# Minibinder replacements against an Enhygromyxa salina cytochrome P460 domain-containing protein

The target was a cytochrome P460 domain-containing protein from Enhygromyxa salina.

Target sequence: MSLRPCLPPRLSLVCSFCLFGLAACAEDEEPETFDPDAVIAEAVDYEANYVRLDLDGVPTAHDSGGMVVARMWANEAGAEVFRTLDPDDPTQMVEMPRGAVFVKENYDLDGNPLDFMQVLAKFEDGYYPDGNDWFSALIQRDGTPLQGRIGKGPEITFCVDCHSSMGKNTDFIIGLPADQLAP

Starting binder: MTDDELQKKYAELFPKYVAEVVERYKAEGKPVSEALNGKTIPLTKAEAKEIRKLYEKELTPEELERVLREQFI

This is the structural model for those sequences.
């Protein structure tokens, strides 16, 4: 229901008002914008705010030598779509809803927490076109950004490059096999 | 050790440690995964524990965490 059936001849004709700068046709929805600070604050408290996605921890990419195990969380909007992802179906096409948030919190191989997390959030249309509008952050567990790796652009381009390559058809988000999903 | 020195040391040791684990697995008759050969597929937990043991000979736990944060991206 994102569009109204505005009758075409009326756009110019409802001049006086046209409903008004044409904004009228889209005016039922205010522009959705997102606040990085609010996202980070919510993500730091992931146990209270989000749902768990993975069953038993997910080993990270080989650049860490597999020595980091992530636990994955998402808000309801992200989780609903994430659970439909099938990493064995290369033809699957998925778009994440604006406002979806994903968190990876990290552990060593013995289950001790490590003090860094990744946050991905799907922001508004046009936020970061080259990164599919994903906000990205590498943070300590208290929310402090590490090495300036937050937001968009050069400081997080490496994250975008990996995710765009591996999640090409699924909006830069890589799913889990069904036996690794939390119930 | 500075973060730059840790990154350099980590990167220099990684292929050596992967090769060492690969050779041990072959000698023991274990299958060697593509991830253990340094490909994009994540290493198994067992392989990662072997590599961690090798790094622990050269790095403290704090040093290893510092470098892993920078390699994670």

All structures and binding outcomes here were predicted computationally, not measured.

## L43W and E70Y

The L43W/E70Y mutant was predicted to bind better than the starting binder and became the reference, the design on which further replacements were made. In a binder loop, L43 had touched only target G65, whereas tryptophan spread across A61, H62, G65 and G66. Glycines leave the backbone exposed, which may suit a flat ring. In helix 3, Y70 traded the glutamate's hydrogen bond to target Q147 for packing against Q147 and L138. Either replacement could have supplied the gain.

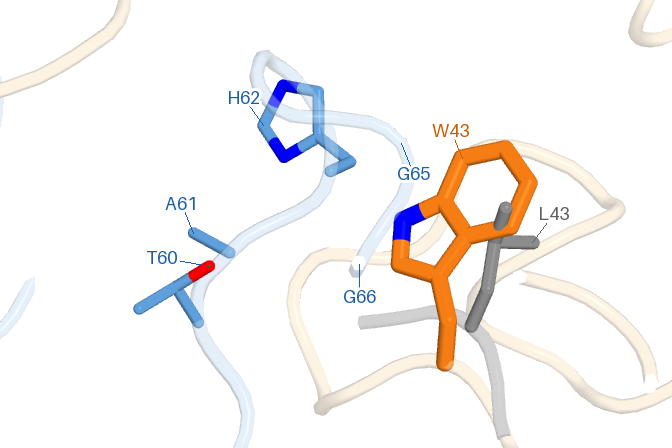
L43W beside target A61, H62, G65 and G66, with the old side chain gray, the new one orange and target residues blue. Throughout, dashed lines are the polar contacts of just the one model drawn; the text counts only contacts that most of the models share.

## Q7A and W43N

Q7A with W43N came out far behind in the prediction. The mutant removed the ring lying against the target's A61–G66 loop and could not be placed reliably. Binder Q7, in helix 1, had made no consistent contact, but the loss could not be assigned to W43N alone.

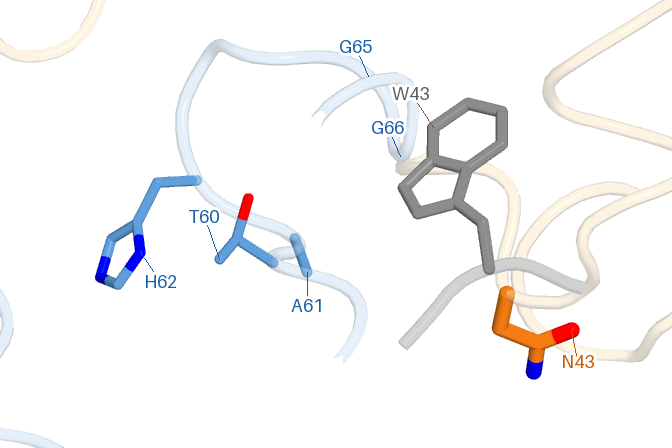
W43N beside target A61, H62, G65 and G66.

## D3N, Y10S and P42A

Together, D3N, Y10S and P42A were predicted to be strongly deleterious, leaving no dependable binding mode. In the reference, D3 hydrogen-bonded to target Q147, loop residue P42 touched target P59, and Y10 reached from helix 1 to target M67 and the D63 backbone. Serine was probably too short to reproduce the tyrosine's packing and hydrogen bond.

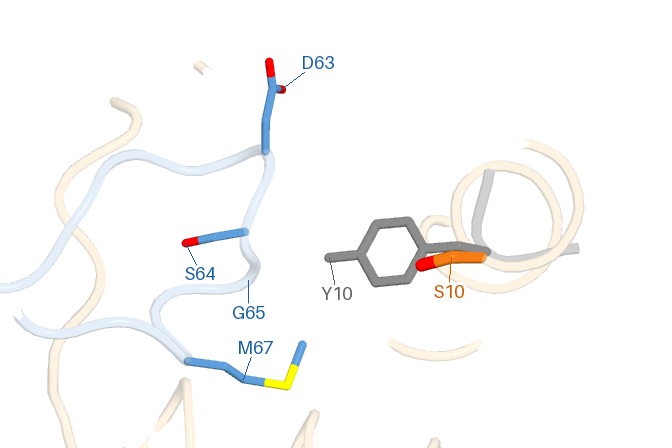
Y10S, overlaid on the reference pose, near target D63 and M67.

## W43L and Y55L

The modelled interface deteriorated with W43L and Y55L. Leucine at 43 again reached only target G65. In helix 2, L55 still touched target M67, but binder I51 and L64 lost that methionine. New contacts from binder F14 and P42 apparently did not compensate.

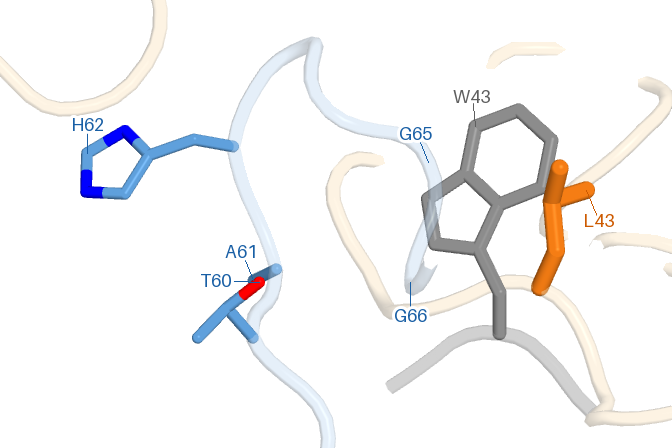
W43L beside target A61, H62, G65 and G66.

## W43Y, K45R and L68V

The mutant carrying W43Y, K45R and L68V was predicted to bind far worse, and its placement was uncertain. Each replacement kept its chemical class, and K45 in helix 2 had only grazed target L109. However, L68 in helix 3 had nestled against target S64, M67 and V68. Valine is shorter and less suited to helices, so it may have loosened that fit, while the smaller ring at 43 may also have contributed.

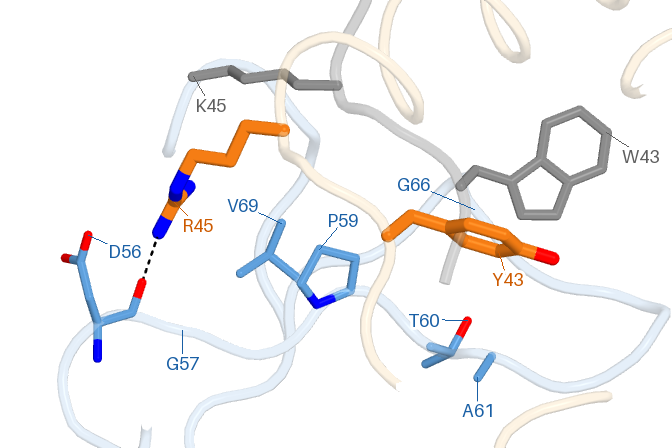
W43Y and K45R with target P59, T60, A61 and G66.

## P42V and W43L

P42V plus W43L was predicted to diminish binding. Valine lost the proline's contact with target P59, and L43 kept only target G65. Both mutants restoring leucine had now fallen behind, suggesting that it served this loop less well than tryptophan, although neither isolated the replacement.

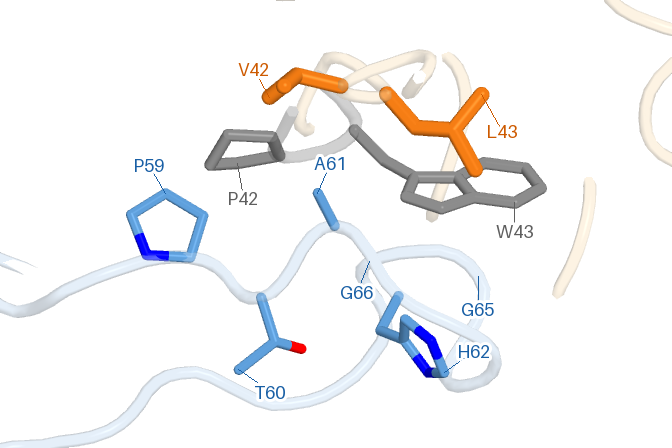
P42V and W43L with target P59, A61, H62 and G65.

## Y10R, P42E and I73W

Y10R, P42E and I73W put the mutant far behind in the prediction, with no trustworthy docked arrangement. Charged side chains replaced the tyrosine against target M67 and the proline against target P59, plausibly a poor match for those nonpolar partners. At the binder's C-terminus, tryptophan may have crowded the space I73 had occupied beside target L138, R149 and C159.

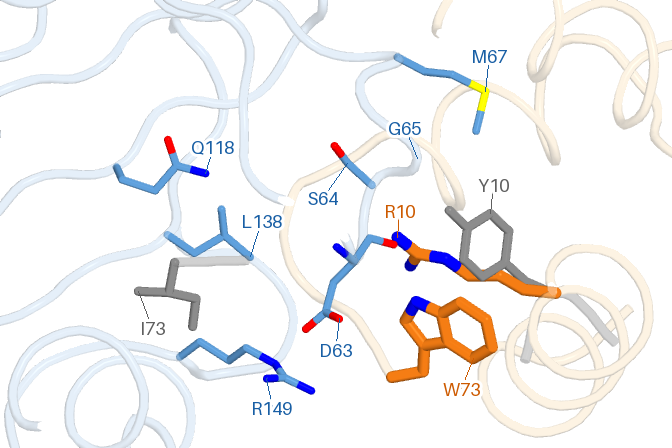
Y10R and I73W, overlaid on the reference pose, with target D63, M67, L138 and R149.

## Q7S, F14L and Y70K

With Q7S, F14L and Y70K, the modelled interface deteriorated sharply. Position 7 had no stable contact before or after, while L14 in helix 1 lost the phenylalanine's contact with target G65. K70 gave up the tyrosine's packing and brought a positive charge near target R149, probably causing repulsion. The binder shifted, and its Y10 lost the hydrogen bond to the target's D63 backbone.

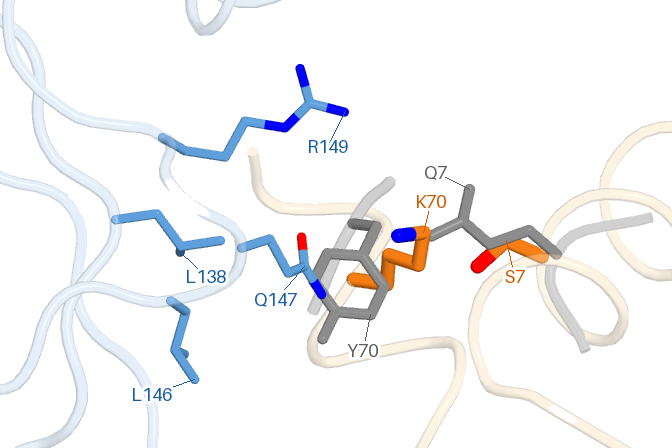
Y70K and Q7S with target L138, L146, Q147 and R149.

## W43F, A48K and E65R

Combining W43F, A48K and E65R was predicted to diminish binding greatly, and no reliable complex emerged. A48 in helix 2 had sat against target G66 and L109, where lysine may not have fitted. The mutant also shrank the ring at 43 and removed the helix 3 glutamate that hydrogen-bonded to the target's D115 backbone, so the cause remained unresolved.

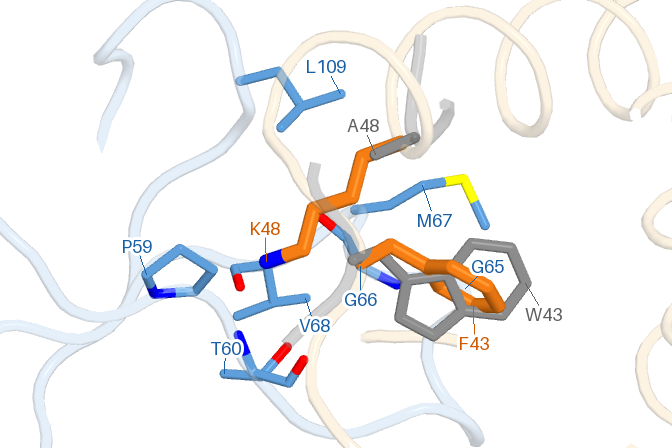
W43F and A48K, overlaid on the reference pose, with target G65, G66, M67 and L109.

## A48G, R69Q and Y70W

The A48G/R69Q/Y70W mutant was predicted to bind much worse, with its position on the target poorly defined. Glycine removed the methyl group facing target G66 and L109 and may have destabilized helix 2. The other replacements could have disturbed helix 3, where R69 had rested on target F116 and L146, and Y70 on target L138 and Q147.

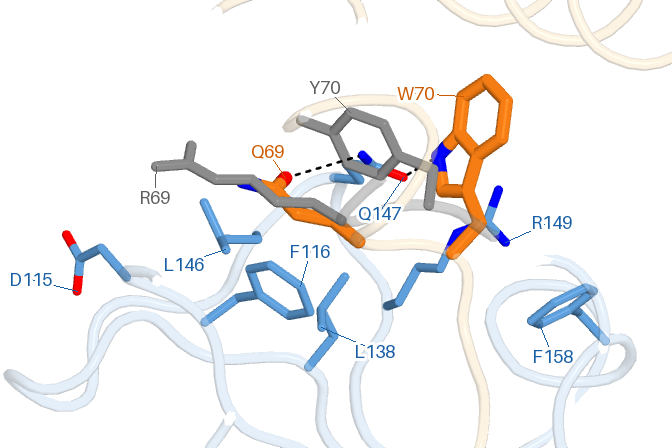
R69Q and Y70W with target F116, L138, L146 and Q147.

## E65K and I73Q

E65K with I73Q was predicted to boost binding, and this mutant became the reference. K65 stayed against target L114 but lost the hydrogen bond to the D115 backbone, while binder R69 gained a salt bridge to D115. Removing a negative charge near that aspartate may have helped. Q73 lay against target F158 instead of L138, R149 and C159, and binder D4 took over from D3 in bonding to target Q147. The replacements' contributions could not be separated.

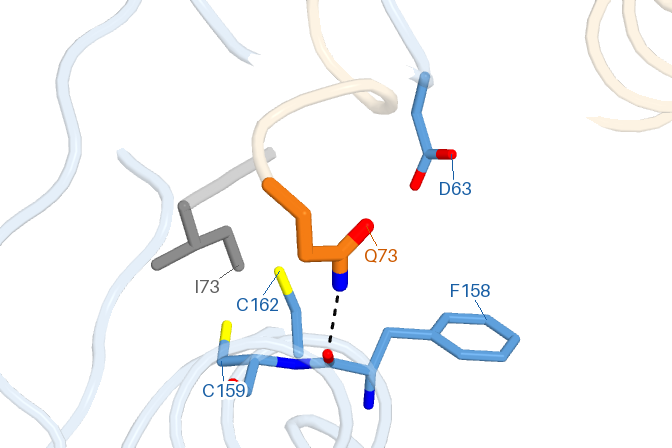
I73Q, with the old binder overlaid on the new pose, near target F158, C159 and C162.

## W43N, K49L and F72M

W43N, K49L and F72M together came out ahead in the prediction and were carried into the reference. N43 hydrogen-bonded to the target's G65 backbone, offering a polar alternative to covering it with a ring. In helix 2, L49 settled against target L109, a hydrophobic partner that lysine had only brushed. In the binder's tail, flexible M72 reached target T60, V68, N106 and F116, whereas phenylalanine had met Q118, L138 and C159. W43N had fared badly alongside Q7A, so the accompanying replacements evidently mattered.

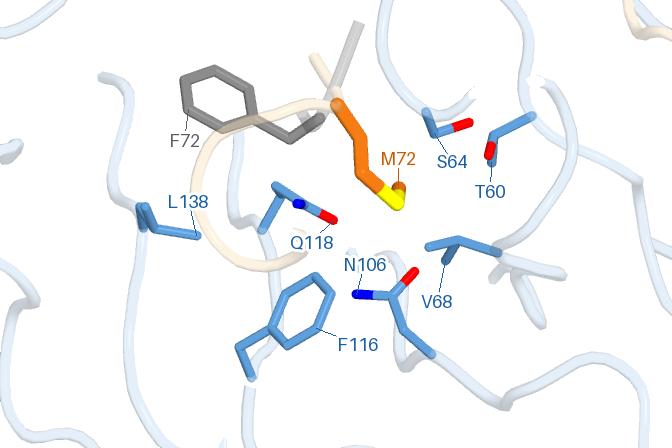
F72M among target T60, V68, N106, F116, Q118 and L138.

## A48L and R52K

The pairing of A48L and R52K was predicted to be highly deleterious. K52 in helix 2 preserved the salt bridge to target D110 but lost M67, and L48 left target G66 while reaching P59 and A61. The binder moved, breaking hydrogen bonds from its D4, Q7 and Y10 to the target. Extra bulk at 48 may have forced the shift.

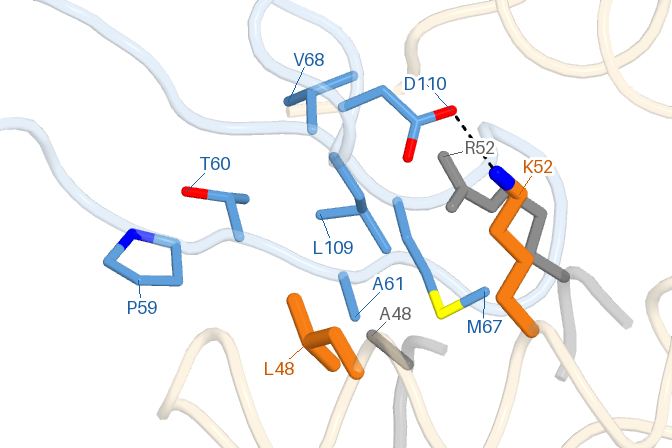
A48L and R52K with target P59, A61, M67, L109 and D110.

## R69W and Y70H

R69W with Y70H was predicted to bind far worse and gave no convincing docking geometry. R69 had lain along target F116 and L146, and Y70 against target L138, L146, Q147 and R149. A rigid tryptophan and a smaller, more polar histidine may have matched this surface poorly.

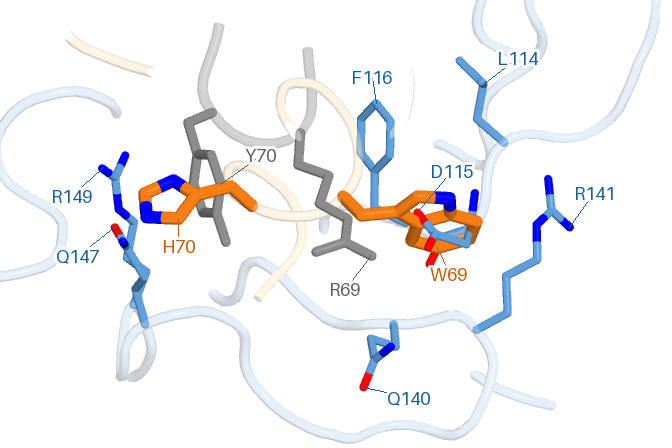
R69W and Y70H, overlaid on the reference pose, with target F116, Q147 and R149.

## T40G and I41Y

The T40G/I41Y mutant came out behind in the prediction. In this binder loop, glycine lost the threonine's contact with target H62. Y41 picked up that histidine, whereas isoleucine had only skimmed target A61. Although binder K45 gained contact with target L109, N43 lost its hydrogen bond to target G65 and P42 left target P59, perhaps because the loop had become more flexible.

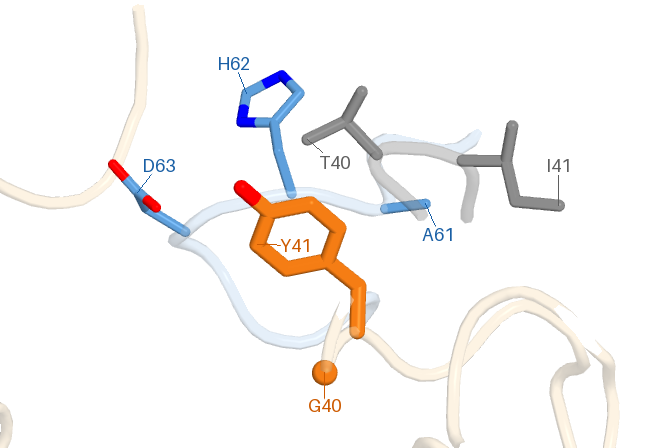
T40G and I41Y, with the old binder overlaid on the new pose, near target A61, H62 and D63.

## L43N, K49L, E65K, E70Y, F72M and I73Q combined

The best design was the reference established by W43N, K49L and F72M, which also retained E70Y, E65K and I73Q. It was predicted to bind far better than the starting binder, with a confidently modelled interface.

Final binder: MTDDELQKKYAELFPKYVAEVVERYKAEGKPVSEALNGKTIPNTKAEALEIRKLYEKELTPEELKRVLRYQMQ

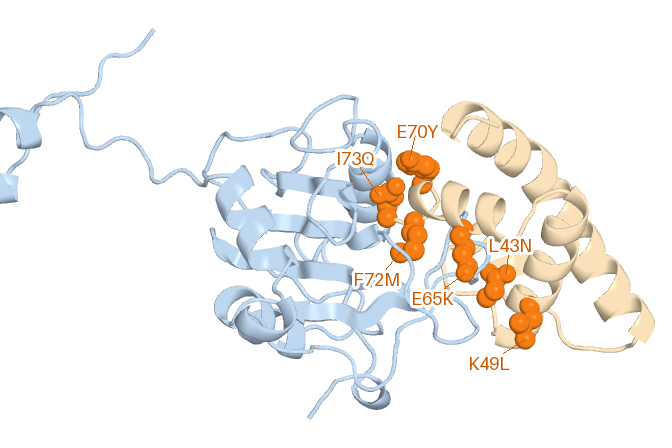
The final complex, with the target pale blue, the binder pale orange and side chains differing from the start as orange spheres.

## What the predictions favored

The predictions favored a binder that enclosed the target's P59–V68 loop. Binder Y10, A48, I51, R52, Y55, L64 and L68 surrounded target M67 with largely nonpolar surface, while Y10, N43 and Q71 hydrogen-bonded to the loop's backbone. Both tryptophan and asparagine at 43 appeared in improved designs. Alongside, hydrophobic L49 met target L109, and positively charged R52 paired with target D110.

Toward the C-terminus, the favored combination was lysine at 65, arginine at 69 against target F116 and L146, tyrosine at 70 against target L138 and Q147, flexible methionine at 72 and glutamine at 73. Polar D4 and Q7 in helix 1 added hydrogen bonds to target Q147.

Because every mutant combined replacements, what to avoid remained an inference. The predictions disfavored mutants that enlarged or removed the A48 side chain, replaced Y10 or P42, shortened F14 or L68, altered R69 and Y70 together, or put lysine at 70 beside target R149.